# A nanobody against the ribonuclease P protein component

The starting design is a nanobody whose three CDR loops lie across helices and strands of the ribonuclease P protein component from Chloroflexota. All structures and binding outcomes here are computational estimates, and none has been measured.

Target sequence: MRREQRLRHRKDFAAAYRQGRTQGNQFLVVRVRPNGTGVTRFGFVAGKIVGGAVVRNRVKRQLREAARSIPTAAGLDIVIGARKSSAAVDYRKLRQALAALIKRADAAPPGAGPSNGQEQA

Starting nanobody: QVQLQESGGGLVQAGGSLKLSCTASGLISHSHAMGWFRQIARKKREFVASIIVKFDVANYLDSVKGRFIISRDDAKNTLYLQMNSLKPEDTAVYYCAAKEDVAPYDRAEFYDYWGQGTQVTVSS

Computed backbone of the complex, before any changes:
Amino acid sequence: MRREQRLRHRKDFAAAYRQGRTQGNQFLVVRVRPNGTGVTRFGFVAGKIVGGAVVRNRVKRQLREAARSIPTAAGLDIVIGARKSSAAVDYRKLRQALAALIKRADAAPPGAGPSNGQEQA
Amino acid sequence: QVQLQESGGGLVQAGGSLKLSCTASGLISHSHAMGWFRQIARKKREFVASIIVKFDVANYLDSVKGRFIISRDDAKNTLYLQMNSLKPEDTAVYYCAAKEDVAPYDRAEFYDYWGQGTQVTVSS
């Protein structure tokens, strides 16, 4: 993942937690907000509930690779938080979970198609 | 596991102030979020304030913004709620809560640990 695509500053994570549209499933929670630029940036959060340092680093690495492989709209800050159950599933399942949330959070590129039917609350 | 105990509730006249404390048995720095909820008899617990521990982000129920201040002291392992300009509508049992998961901060069902509550009564 390119350096300019990484959310790095605490203030930008804080803004996503304060103002971001939140969508979640059993594995992940995403928080999405416009960032006023042309570049989408990703932040990754894995707390101790996910596991020890080795497990948390593995999950973050998997999510970085998943995020790189999933098309997203430009100009968003996307914070991806790992839930407890994310440690117990393989990469393919995590990527599917992330892709679903990117759609539900309206973070997919124009013309990629919205979620079928109703938005989640 | 985290055990939480509130203190600092009581009776106060409208316009007055109270400061609630919540002492934790586990490290507060290990939580994703801590918060305060309140309950008026038989109703659902209402979100009041939270702090996202890692990023130090405070969020408030709209009706308490500007009047209530959430804070923490990691050295004392204690969460605080400074309540100013109290109104009779603020009368409730106040609960401290903590969560380890990244799920939304303003929904009681996502908080894993709860105190027993402290009564706050605001007289007119």

Numbering runs sequentially along each chain, with no antibody scheme. CDR1 touches target K48 and Y17, CDR2 covers target F13, A14, Y17, R18 and V45, and CDR3 reaches target V29, R31, I49, G81 and R83. Each mutant is compared with the parent sequence, the best design so far.

## CDR1 and CDR2 near Y17 and K48

The first mutant changes S to D at position 29, which has no stable contact, and I to V at position 52, which rests on target Y17. The pair seems to enhance predicted affinity and enters the parent sequence. V52 keeps the contact and D29 makes none yet, though an acid may suit so basic a target.

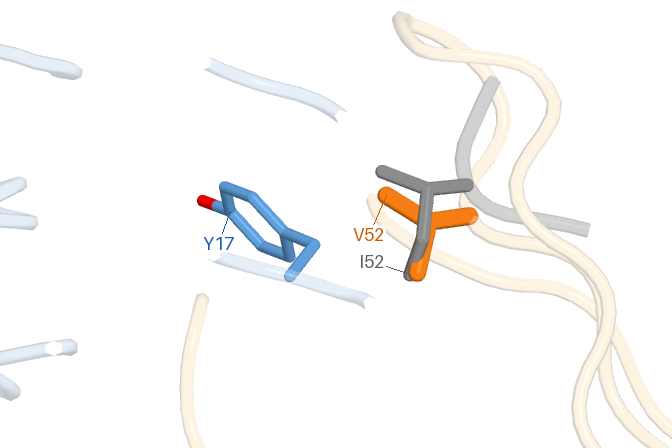
I to V at position 52 beside target Y17, with the old side chain gray, the new one orange and target residues blue. These views use one predicted model apiece and draw its polar contacts as dashes; some don't hold up in repeat predictions, and the text doesn't count them.

H to N at position 30 replaces a ring lying against target K48. Predicted affinity is diminished relative to the parent sequence. Binder D29 now reaches K48, but N30 does not, and binder H32 loses target Y17. The ring probably helps seat CDR1.

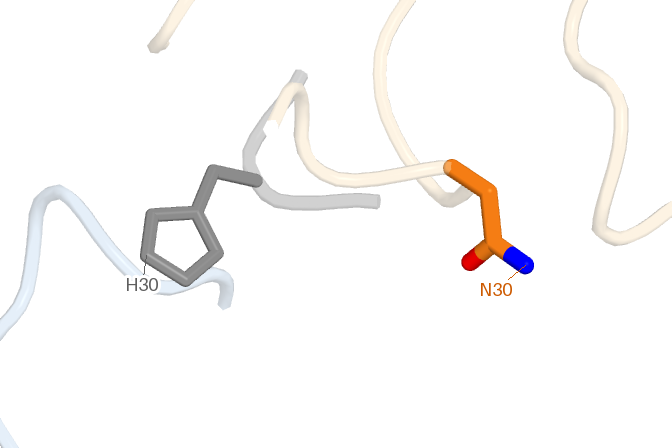
H to N at position 30, with the old binder overlaid on the new pose and no target residue close enough to draw.

## CDR3 near R83

Next come V to T at position 57, which touches target A14, Y17 and R18, and D to E at position 101, which forms a salt bridge with target R83. With these introduced, computed affinity falls. T57 loses A14 and E101 loses the bridge, perhaps because its longer chain misplaces the charge.

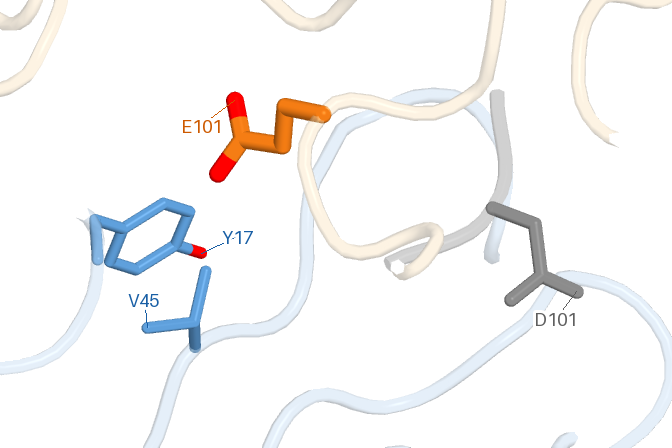
D to E at position 101 with target Y17 and V45, the old binder overlaid on the new pose.

K to T at position 54, whose backbone hydrogen-bonds to target R10, accompanies A to V at position 103, which grazes target V29, R31 and R83. Here the substitutions lower predicted binding sharply. No reliable placement emerges, so crowding by the branched valine is only a guess.

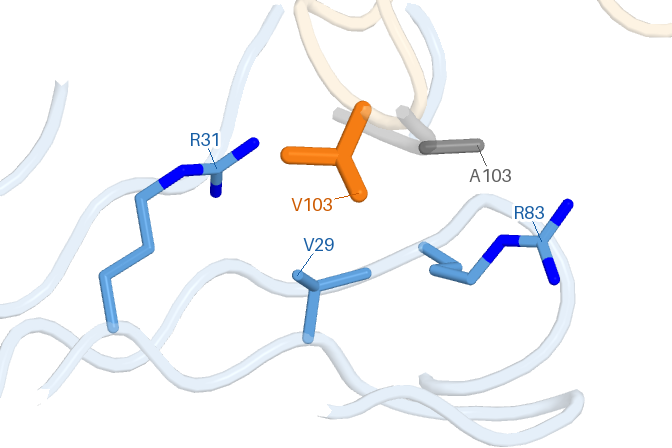
A to V at position 103, overlaid on the earlier pose with target V29, R31 and R83.

D to E at position 101, the partner of target R83, returns with F to L at position 110, which brushes the same arginine. This seems to diminish predicted affinity greatly. The complex is too uncertain to read, but keeping the negative charge is apparently not enough.

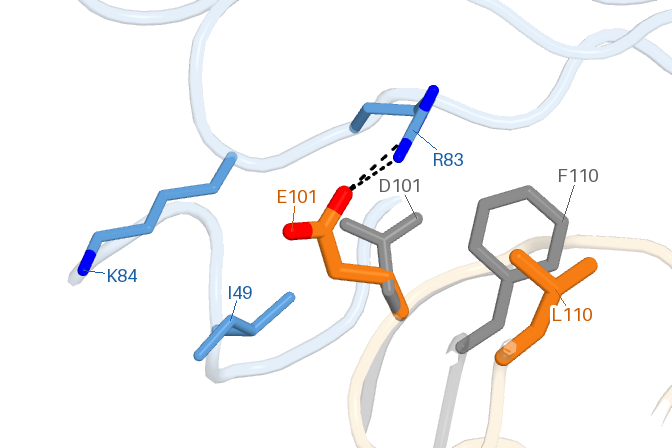
D to E at position 101 and F to L at position 110, with target I49, R83 and K84.

V to I at position 52 restores the original residue against target Y17, while D to S at position 101 alters the partner of target R83. Computed affinity ends up far below the parent's, with no dependable pose. Isoleucine was accommodated at the start, which points toward the missing carboxylate.

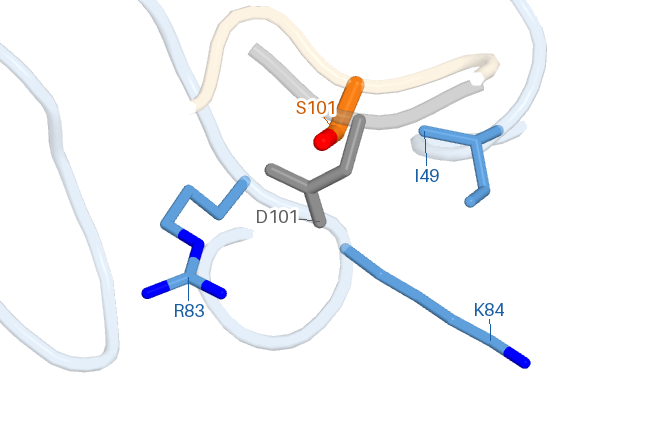
D to S at position 101, with target I49, R83 and K84.

## The rim and the neighboring loops

S to I at position 31 changes a residue with no lasting target contact. With it introduced, predicted affinity rises, and I31 is kept. It makes no stable contact either, so the contacts do not explain the gain.

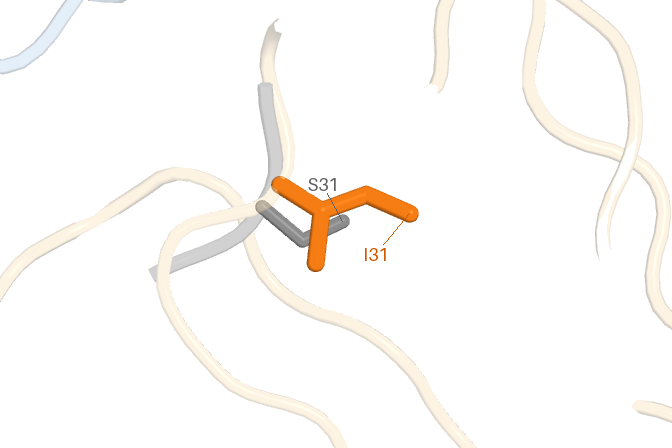
S to I at position 31, with no target residue close enough to draw.

N to K at position 59, which skims target Y17 and R18, is paired with A to S at position 103, lightly touching target V29, R31 and R83. Here the pair raises modelled binding and is carried forward. Neither new residue makes a firm contact. However, binder D56 gains a salt bridge to target R10 and binder P104 settles on target T22 and V29, while binder V102 loses its backbone hydrogen bond to target R31. The benefit may come from resettled loops.

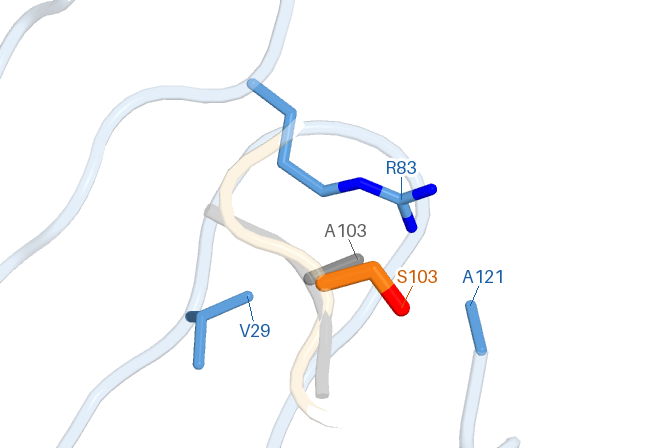
A to S at position 103, with target V29, R83 and A121.

D to W at position 56 and D to T at position 101 replace the partners of target R10 and R83, respectively. They seem to diminish predicted affinity severely. No trustworthy pose remains, plausibly because neither new side chain can form a salt bridge.

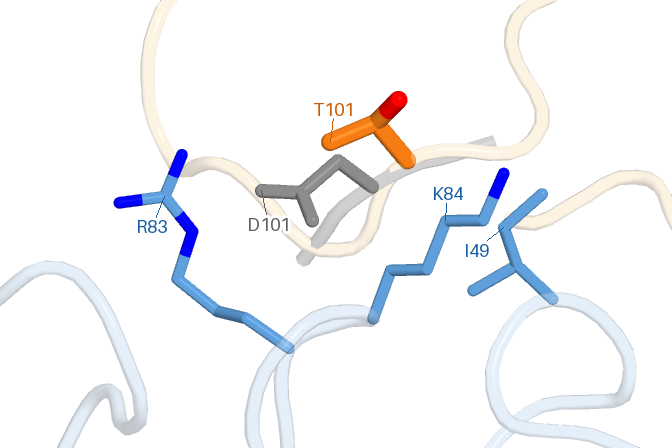
D to T at position 101, with target I49, R83 and K84.

F to L at position 110, now clear of the target, is tried alone. Predicted affinity is lower than the parent's. L110 also stays clear, but binder P104 leaves target V29 and binder V102 regains its bond to target R31, suggesting an indirect effect on CDR3 shape.

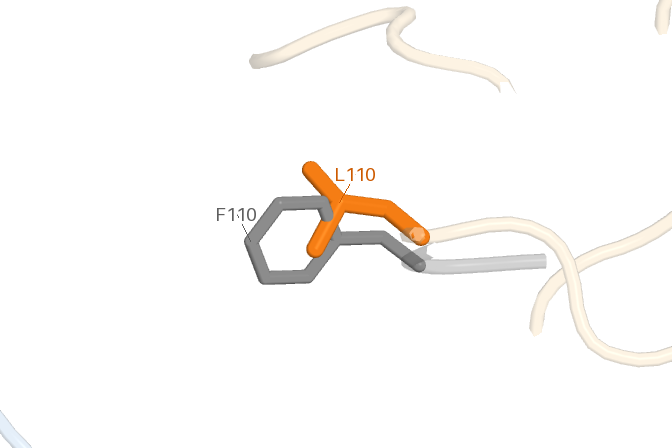
F to L at position 110, with no target residue close enough to draw.

## CDR3 over the strands

D to I at position 101, opposite target R83, comes with Y to N at position 105, which has no stable contact. With both introduced, computed affinity falls steeply and the placement becomes uncertain. Isoleucine offers the arginine no charge partner, a likely contributor.

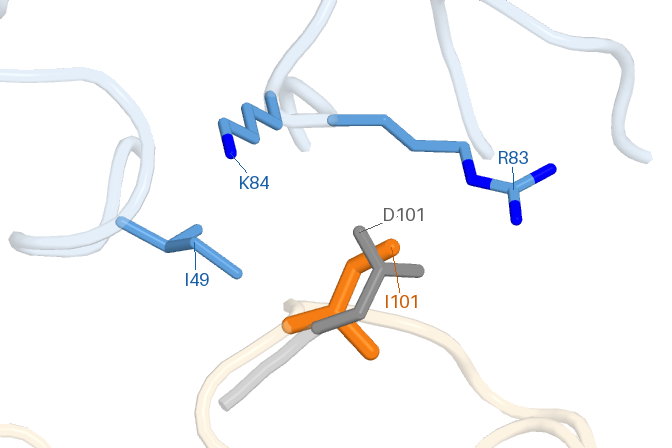
D to I at position 101, with target I49, R83 and K84.

The next mutant changes D to E at position 29, now salt-bridged to target K48; V to F at position 102, resting on target V29, G81 and R83; and S to G at position 103, grazing target V29 and R83. Here the substitutions lower predicted binding greatly. F102 additionally reaches target Y17, V45 and A82, but the pose shifts, E29 loses the bridge, and binder H32 and P104 lose their contacts. The bulky ring may gain its contacts by displacing the rest of the binder.

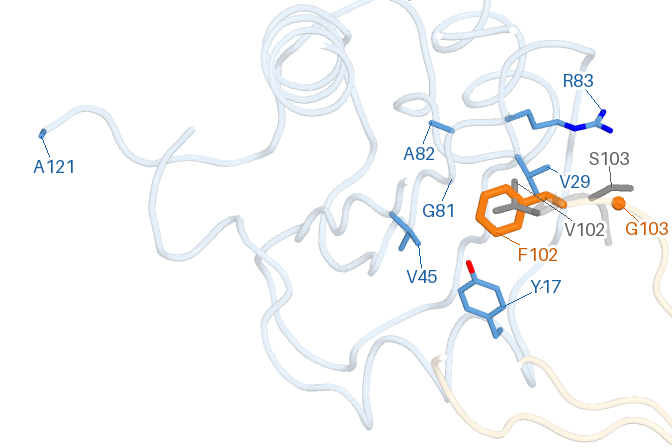
V to F at position 102 and S to G at position 103, with target Y17, V29, V45, G81, A82 and R83.

## The F13 patch and the R83 region

D to V at position 29, the partner of target K48, joins F to R at position 55, nestled among target F13, A14, Y17 and V45, and Y to E at position 105, which lacks stable contacts. The trio seems to diminish predicted affinity drastically. No pose is credible; a lost salt bridge and a charge in a nonpolar patch could both contribute.

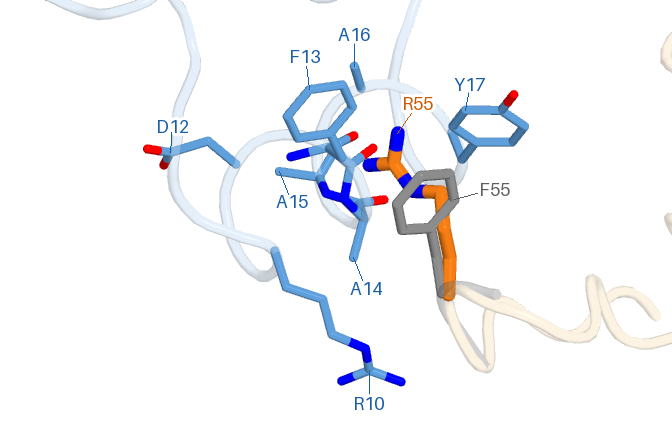
F to R at position 55, overlaid on the earlier pose with target R10, F13, A14 and Y17.

E to D at position 100, against target I49, accompanies D to V at position 101, bridged to target R83. Modelled affinity is far weaker than the parent's, and the binder has no settled placement. Moving the aspartate one position along apparently cannot replace the bridge.

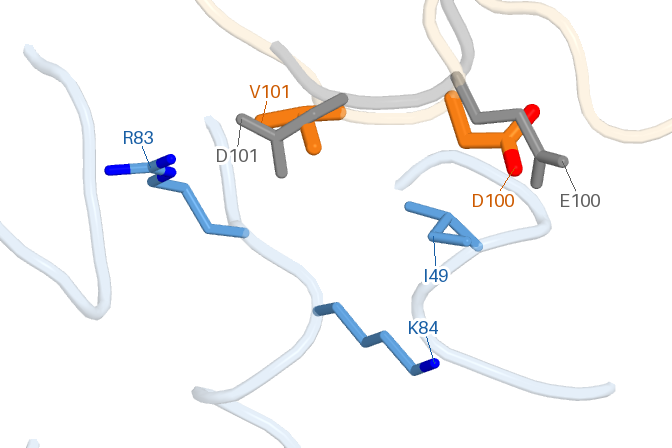
E to D at position 100 and D to V at position 101, with target I49, R83 and K84.

F to Y at position 55, in the target's F13 patch, is combined with D to R at position 101, facing target R83, and Y to Q at position 105, without stable contacts. With these introduced, predicted affinity falls sharply, leaving no readable interface. Repulsion between arginines is plausible, so the tyrosine cannot be judged separately.

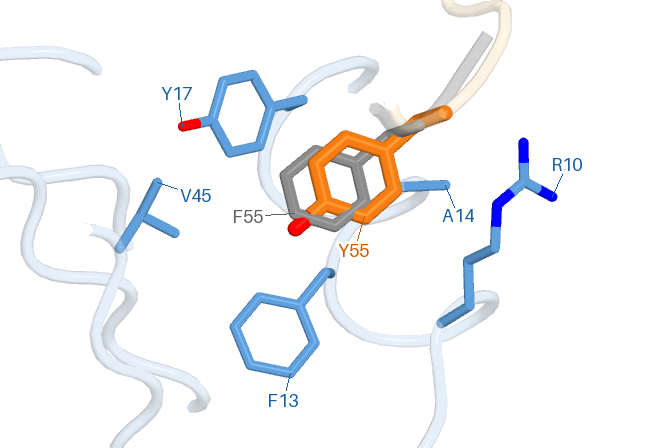
F to Y at position 55, overlaid on the earlier pose with target R10, F13, A14, Y17 and V45.

F to D at position 55 alone replaces the ring touching target F13, A14, Y17 and V45. Here a single substitution lowers predicted binding greatly and leaves the pose unresolved. Even on a basic target, this patch probably needs nonpolar bulk.

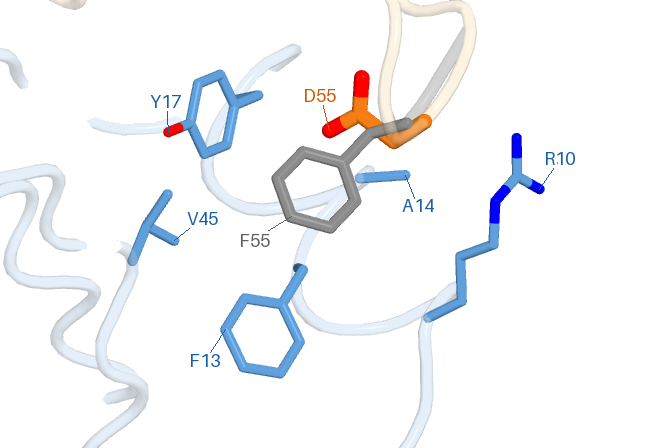
F to D at position 55, overlaid on the earlier pose with target R10, F13, A14, Y17 and V45.

## Around R10 and R31

D to V at position 56, bridged to target R10, comes with P to Y at position 104, lying on target T22 and V29. The pair seems to diminish predicted affinity greatly. Binder V56 and K54 both lose R10, and Y104 keeps only T22. New backbone bonds to target R31 do not compensate, perhaps because proline was shaping CDR3.

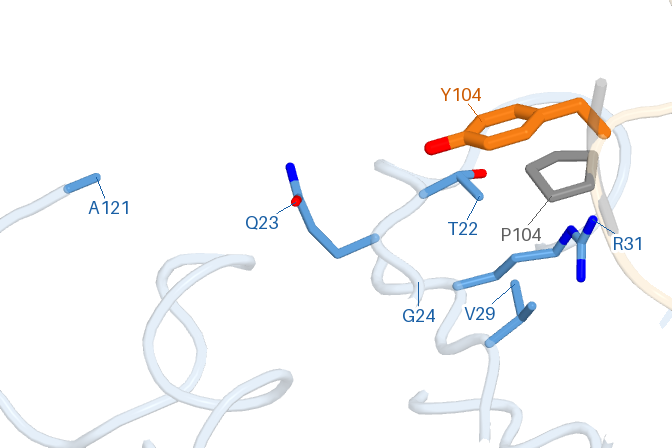
P to Y at position 104, with target T22, Q23, G24, V29 and R31.

Another mutant changes D to Q at position 56, the partner of target R10, along with Y to F at position 105 and F to L at position 110, both without stable contacts. Predicted affinity improves on the parent sequence, and all three are kept. Q56 gives up the bridge and binder P104 loses its contacts, but F105 lies against target Y17 and R31. Binder H32 hydrogen-bonds to Y17, binder K59 reaches target R18, and binder V102 regains its bond to R31. Losing the hydroxyl may let the ring at 105 settle in, though no mutant isolates this. L110 was unfavorable alone, so it may be a passenger or depend on context.

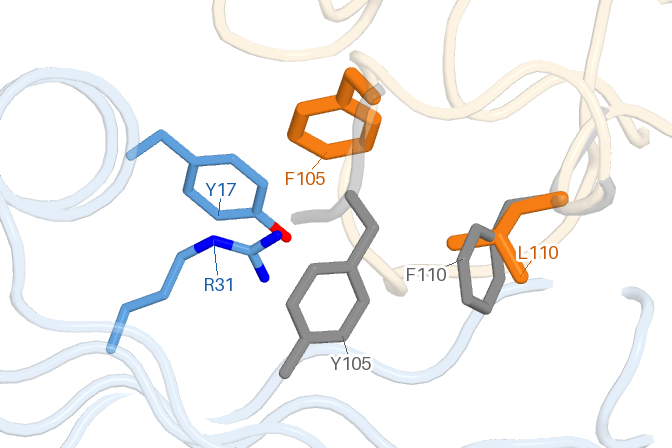
Y to F at position 105 and F to L at position 110, with target Y17 and R31 and the old binder overlaid on the new pose.

## What the target asks of a binder

That mutant is the best overall, with a confidently modelled interface and far better predicted binding than the start. It carries D29, I31, V52, Q56, K59, S103, F105 and L110.

Final nanobody: QVQLQESGGGLVQAGGSLKLSCTASGLIDHIHAMGWFRQIARKKREFVASIVVKFQVAKYLDSVKGRFIISRDDAKNTLYLQMNSLKPEDTAVYYCAAKEDVSPFDRAELYDYWGQGTQVTVSS

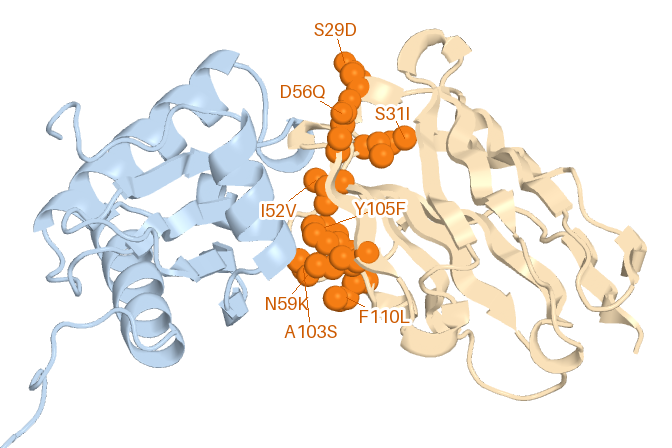
The final complex, with the target pale blue, the binder pale orange and side chains that differ from the start as orange spheres.

The predictions favor a nonpolar core, with binder F55 in the target's F13 patch and binder H32, V52, V57 and F105 around target Y17. They favor a compact valine at binder position 102 over target V29 and G81, and binder D29 and H30 beside target K48. They also favor aspartate at binder position 101 against target R83: every mutant replacing it fares worse, although each carries other substitutions. The salt bridge to target R10 appears dispensable.

The changes to avoid, on these predictions, are charge at binder position 55, loss of the ring at 30 and, less certainly, large aromatics at 102 or 104.